A nanobody against a mycobacterial lipocalin-like protein

The target was a lipocalin-like domain-containing protein from Mycobacteriaceae. Its site combined hydrophobic and aromatic residues on β-strands with loops rich in acidic side chains. Structures and changes in binding were all computed, and none was measured at the bench.

Target sequence: MPEAYALVMIHTAVIGVCEYRISTEEDVIEARWITADQVEEGCKICRGRATGDTSNGFPGDYHVKYFGAEDELVGDLDLHIEQLGDACRLTWRNRPDADSAPGEIAFEGIGFQTDGQSMVLTYWMTE

Starting nanobody: EVQLVESGGGLVQPGGSLRLSCTASGMIRGFINMGWYRQAPGNQRELAATIYILGATEYADSVKGRFTISRDKNTVYLQMNSLKPEDTAVYYCHLKTRRGADYYVDYWGQGTQVTVSS

Computed backbone of the complex, before any changes:
Amino acid sequence: MPEAYALVMIHTAVIGVCEYRISTEEDVIEARWITADQVEEGCKICRGRATGDTSNGFPGDYHVKYFGAEDELVGDLDLHIEQLGDACRLTWRNRPDADSAPGEIAFEGIGFQTDGQSMVLTYWMTE
Amino acid sequence: EVQLVESGGGLVQPGGSLRLSCTASGMIRGFINMGWYRQAPGNQRELAATIYILGATEYADSVKGRFTISRDKNTVYLQMNSLKPEDTAVYYCHLKTRRGADYYVDYWGQGTQVTVSS
């Protein structure tokens, strides 16, 4: 392909959108999320909750739990958020049964802050 | 229509290992979790292992530490190590989906026999 028209493809089984909002509860980020394959008539936004030091905003390390439409636990991950200029990069790692080493990356994402207390982002499952 | 294609069962000696795989063919919408249930003769079908849409896992107490479930796209794998005679069962691939607000659809494979015998 000509350099100016290069196509970048991400092959993923899971892709979605999420809103993070720093909670009034100390050191909590509330999440609202949905995957692309759940979007249809009658769909519902799902919830999540991250815990970690929010005193400096979103950048940092968090333990995050995601819940499905019936509040069943569907994700339990270690989240890293970094600020890269105007954008954030997010990395979610699996939590191993033992804390011998950091888990494998399960998801990656990018986002940006909307009003200092909230962030919109997209995420996708890595290979 | 979604179909589940299983492989990997067989006969193995105690202490051995097997790896099951299950691939969902067709368009999956509303994926919730995918994994295996198992049924030994005379027993009810029980969950062995499952993996959820965002990577959370659930295992029966009797297999924790020995079985590991993983997902690659529309395929799930069950690595079964340190197999015991009591793991002998038919293993059924299971996919749970949610359609619309409150409509759930479960898909089941045909089952694959795992036999652990000396």

Numbering is sequential along each chain and follows no antibody scheme. Initially, the binder's CDR2 loop formed backbone hydrogen bonds with target Val74 and set Leu54 among target Trp33, Tyr66, Val74 and Phe107. CDR1 bonded to target Asp37, and CDR3 to target Glu40 and Glu70. Each mutant was made from, and compared with, the best design so far, called the template.

With Ile53Tyr applied, contact with the target was predicted to weaken greatly. This CDR2 isoleucine had rested against target Val14 and Val74. Tyrosine traded Val14 for target Trp33 and Gln38, and binder Gly30 lost a bond to target Asp37, suggesting the ring was too bulky.

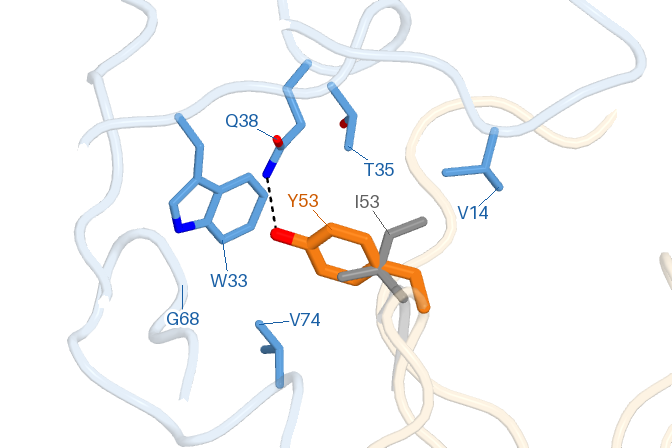
Ile53Tyr near target Val14, Trp33, Gln38 and Val74, with the old side chain gray, the new one orange and target residues blue. Each close-up shows one of several predicted models, with close polar atoms joined by dashes; some don't hold up in repeat predictions, and the text doesn't count them.

Arg98Tyr was modeled next, and it appeared to impair binding. This CDR3 position exchanged contact with target Ala69 for a hydrogen bond to the backbone of target Gly42. New salt bridges formed nearby, but binder Gly100 lost its bond to target Glu40.

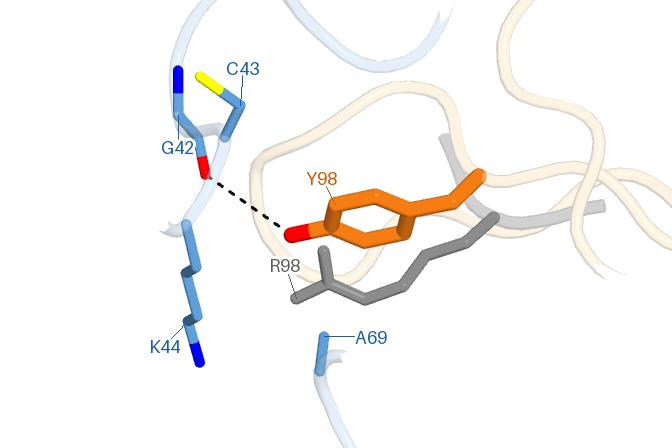
Arg98Tyr near target Gly42, Lys44 and Ala69.

The next change was Ile53Phe/Leu54Ile, and the predicted hold was far looser. The original CDR2 pair had covered the target's valines and aromatic cluster. The mutant could not be placed reliably, so neither edit could be singled out.

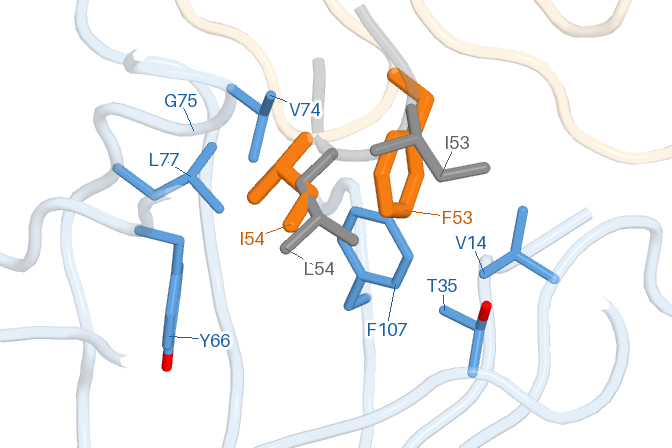
Ile53Phe/Leu54Ile near target Val14, Tyr66, Val74 and Phe107.

Carrying Ala56Tyr/Ala101His, the binder was predicted to bind better, and it became the template. In CDR2, Tyr56 kept the backbone bond to target Val74 and reached target Asp76 in place of Gly75. In CDR3, where alanine had only grazed target Gly42, His101 lay against Glu41 and Gly42 and bonded to the latter's backbone. The binder also gained contacts with target Asp99 and Ser100. Either larger side chain may have helped by covering more surface.

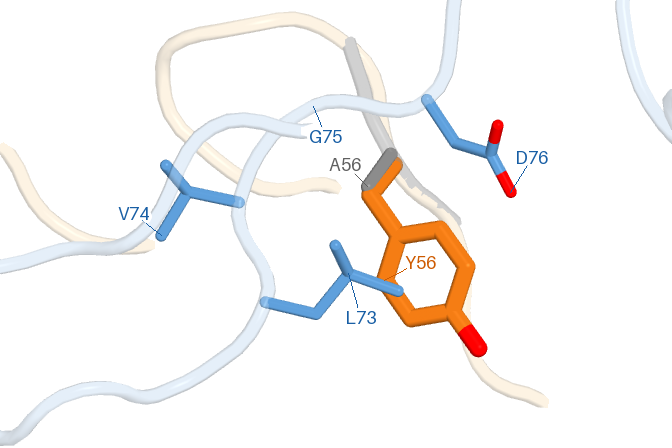
Ala56Tyr near target Leu73, Val74 and Asp76.

By prediction, Tyr52Thr/Leu54His made binding much weaker. In CDR2, Thr52 stayed against target Val74 and bonded to its backbone, while His54 bonded to target Tyr123. However, binder residues 54 and 55 lost their backbone bonds to Val74, which perhaps outweighed those gains.

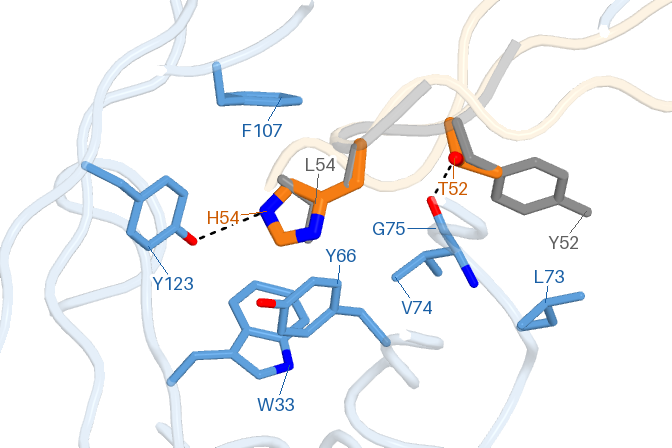
Tyr52Thr/Leu54His near target Trp33, Val74 and Tyr123.

With Arg98Glu, contact was expected to weaken sharply. Arginine had lain against target Lys44 and Ala69, despite the lysine's like charge. Glutamate merely brushed target Glu40 and Ala69, so arginine's reach may have mattered more than that repulsion.

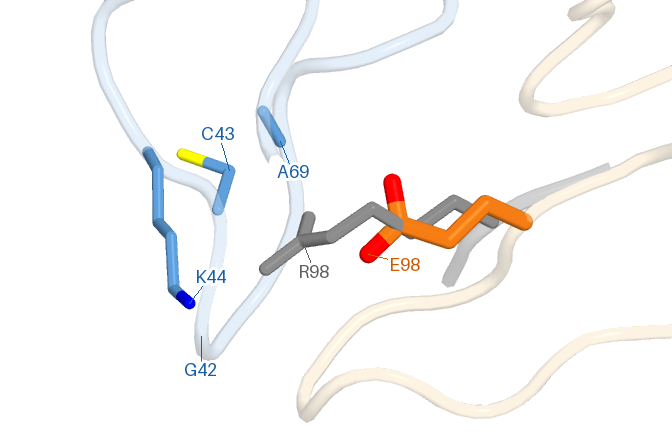
Arg98Glu near target Lys44 and Ala69.

When Tyr52Phe/Gly100Gln was modeled, it appeared to impair binding. Phe52 still met target Val74, but Gln100 lacked glycine's backbone bond to target Glu40, and binder His101 lost its Glu41 contact and Gly42 bond. The losses pointed to CDR3, although neither edit was tested alone.

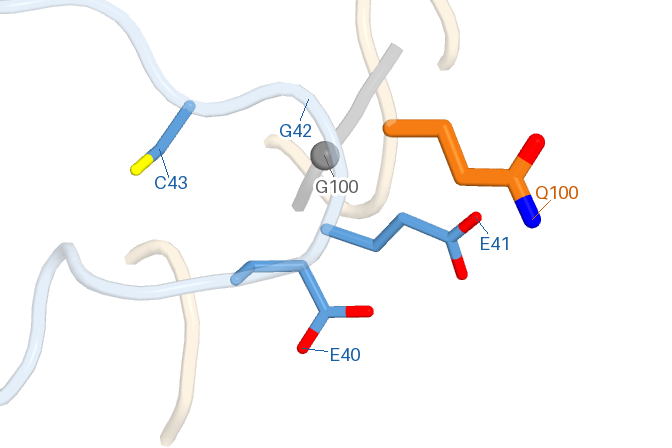
Gly100Gln near target Glu40, Glu41 and Gly42.

For Arg98Val/Gly100Arg, the computed effect was a looser hold. The short valine no longer reached target Lys44 or Ala69. Arg100 kept the backbone bond to target Glu40, but binder His101 shifted from target Glu41 and Gly42 toward Lys44.

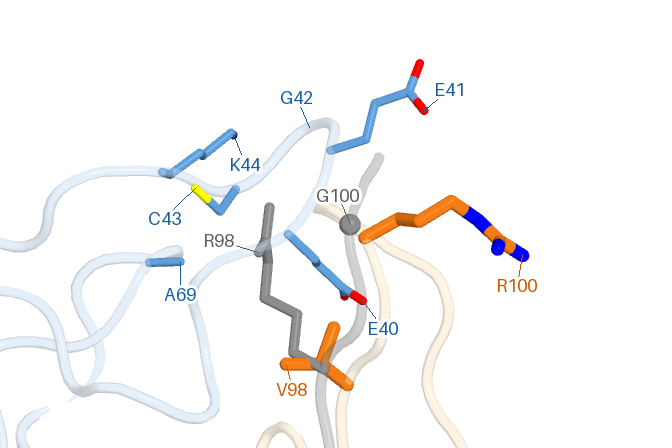
Arg98Val/Gly100Arg near target Glu40, Lys44 and Ala69.

Carrying Gly100Glu, the binder was predicted to bind far worse than the template. The bond to target Glu40 survived, but the new carboxylate sat near the like charge of target Glu41, and binder His101 lost its grip on Glu41 and Gly42. Every mutant replacing Gly100 disturbed His101, suggesting that the loop needed glycine's flexibility.

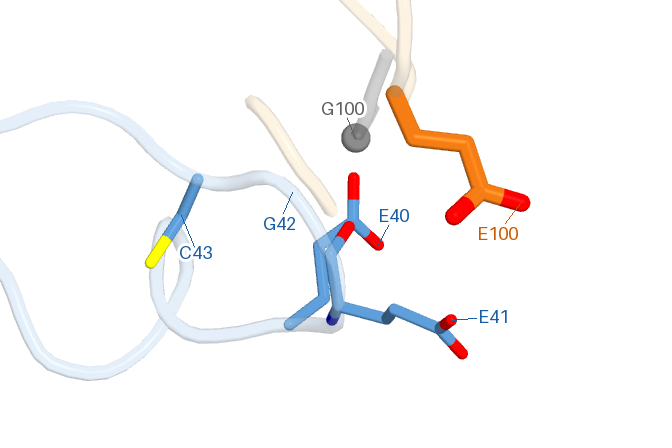
Gly100Glu near target Glu40, Glu41 and Gly42.

In the prediction, Gly55Tyr made binding much weaker. Tyrosine reached target Met125 but gave up this CDR2 position's backbone bond to target Val74, and CDR1 lost bonds to target Asp37. The ring probably pushed the binder out of position.

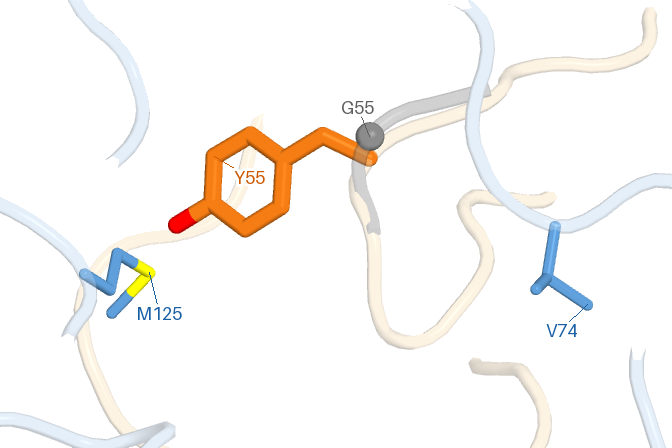
Gly55Tyr near target Val74 and Met125.

With Leu54Phe applied, contact was predicted to strengthen, and this mutant became the template. Phenylalanine kept leucine's partners and added target Thr35 and Tyr123, apparently filling the aromatic pocket more fully. Binder Ile53 also reached Thr35, and binder Tyr59 bonded to target Asp99. Binder Gly55 lost its bond to target Val74, so that bond was evidently dispensable here.

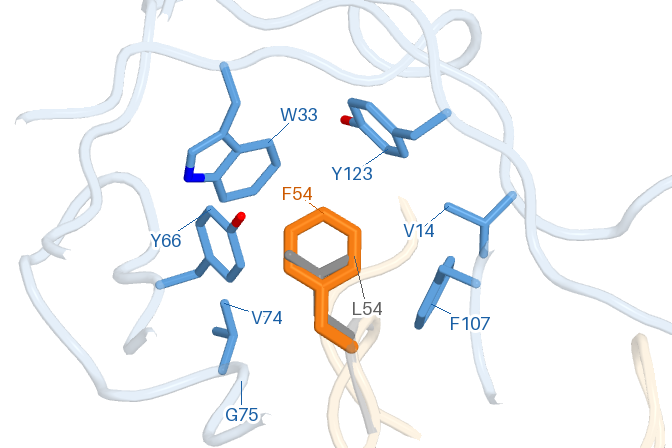
Leu54Phe near target Trp33, Tyr66, Phe107 and Tyr123.

Phe54Ile was then modeled, and it appeared to impair binding severely. No dependable arrangement of the complex emerged. Since leucine had been tolerated, isoleucine's branching close to the backbone may have suited the pocket poorly.

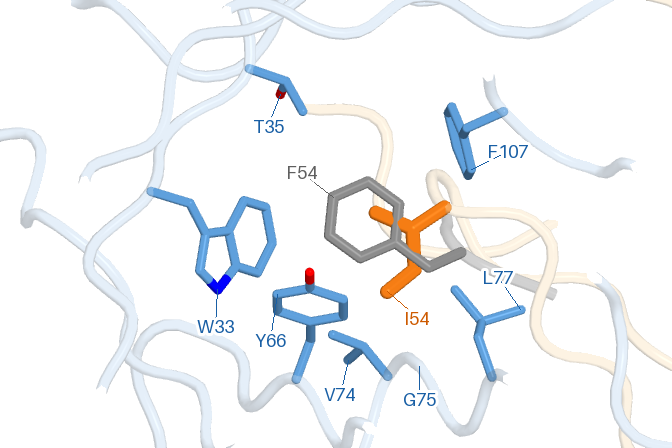
Phe54Ile near target Trp33, Tyr66 and Phe107.

The next change was Phe54His/Tyr59Lys, and the predicted hold was about the same, so the template stayed. His54 lost target Thr35 but bonded to target Tyr123 and kept the backbone bond to target Val74. In CDR2, Lys59 touched target Asp99 without tyrosine's hydrogen bond. Histidine could thus fit the pocket, which cast suspicion on Tyr52Thr in the earlier pair, though the templates differed.

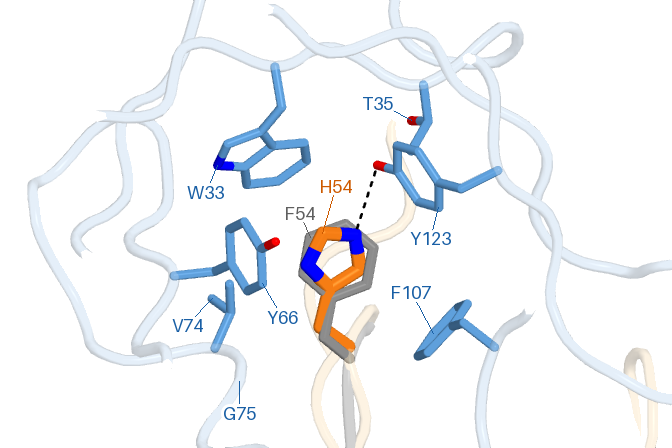
Phe54His near target Trp33, Val74 and Tyr123.

Carrying Tyr52Asn, the binder was expected to bind far worse, and its placement was uncertain. Tyrosine had leaned on target Val74, and a small polar amide was probably a poor substitute against that hydrophobic side chain.

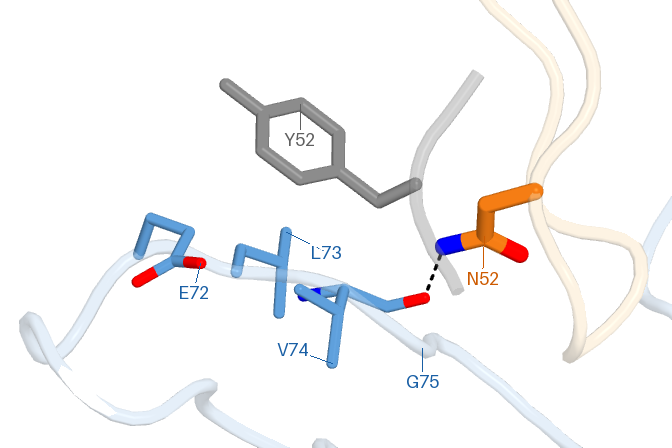
Tyr52Asn near target Leu73 and Val74.

As computed, Ile53Tyr/Phe54Leu made binding much weaker. Tyr53 lost target Val74, Leu54 lost target Thr35 and Tyr123, and CDR1 lost bonds to target Asp37. This undid an earlier gain and again suggested that tyrosine crowded position 53.

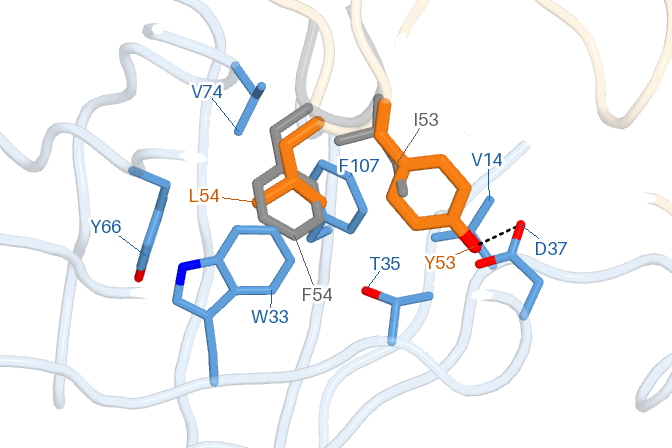
Ile53Tyr/Phe54Leu near target Val14, Thr35, Asp37 and Val74.

With Asp102Gly, contact was predicted to strengthen, and the mutant became the template. Neither residue at this CDR3 position touched the target steadily, but neighboring His101 regained contact with target Glu41 and Gly42. Added flexibility, or less negative charge near an acidic surface, may have let the loop settle.

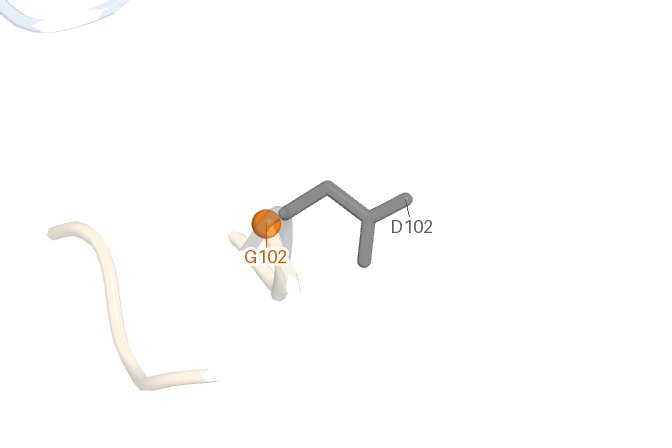
Asp102Gly, with no target residue close enough to be drawn.

Once modeled, Ile32Asn appeared to impair binding greatly. This CDR1 isoleucine had only skimmed target Glu72, and asparagine made no lasting contact, so direct contacts explained little. Binder Arg29, Arg71 and Arg99 lost interactions with target Val39, Met125 and Glu40, respectively, hinting that Ile32 supported the binder's own shape.

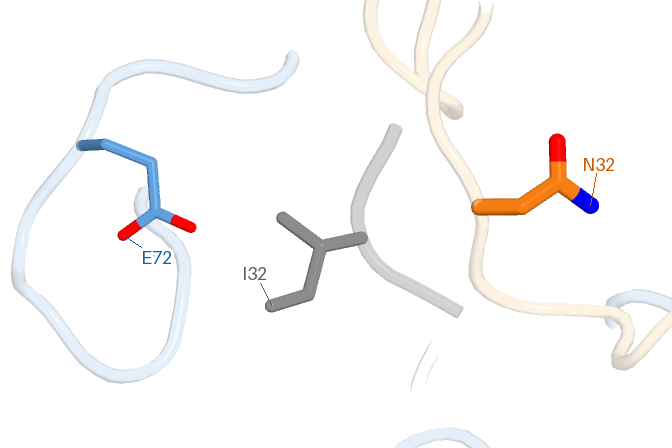
Ile32Asn near target Glu72.

For Phe54Gly, the predicted effect was a far looser hold, with no trustworthy placement of the binder. Removing the side chain presumably left the target's aromatic pocket empty.

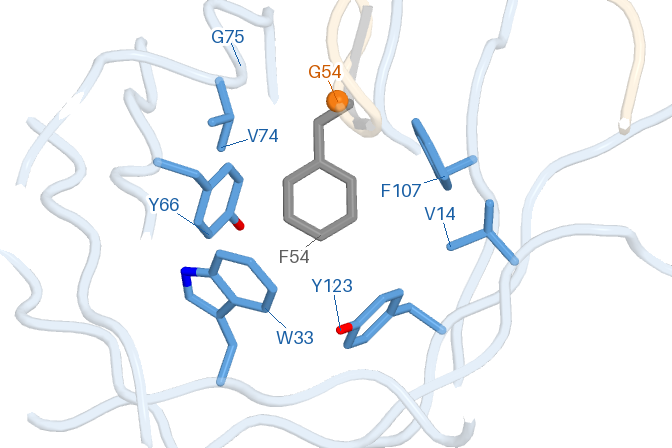
Phe54Gly laid onto the earlier design's pose, near target Trp33, Tyr66, Phe107 and Tyr123.

The best design carried Leu54Phe/Ala56Tyr/Ala101His/Asp102Gly. Its interface was modeled with confidence, and it was predicted to bind far better than the starting nanobody.

Final sequence: EVQLVESGGGLVQPGGSLRLSCTASGMIRGFINMGWYRQAPGNQRELAATIYIFGYTEYADSVKGRFTISRDKNTVYLQMNSLKPEDTAVYYCHLKTRRGHGYYVDYWGQGTQVTVSS

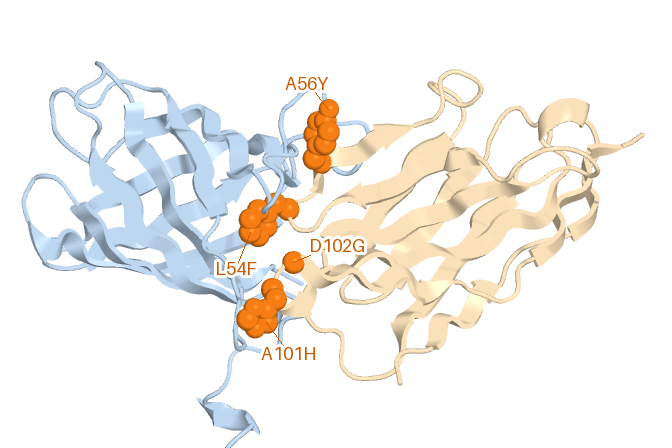
The final complex, with the target pale blue, the binder pale orange and side chains that differ from the start as orange spheres.

Overall, the predictions favored a CDR2 that paired its backbone with target Val74 and filled the pocket of target Trp33, Tyr66, Phe107 and Tyr123 from position 54. Phenylalanine served better there than leucine, and histidine matched it when accompanied by Tyr59Lys. Around that anchor, they favored binder Tyr52, the aliphatic Ile53 and the small Gly55, plus the jointly introduced rings of Tyr56 and His101. They also favored a CDR1 that kept hydrophobic Ile32 and its bonds to target Asp37, and a CDR3 with long Arg98 and glycines at 100 and 102 along the target's acidic loops. They disfavored isoleucine or glycine at binder position 54, aromatic rings at 53 or 55, asparagine at 32 or 52, and acidic side chains at 98, 100 or 102.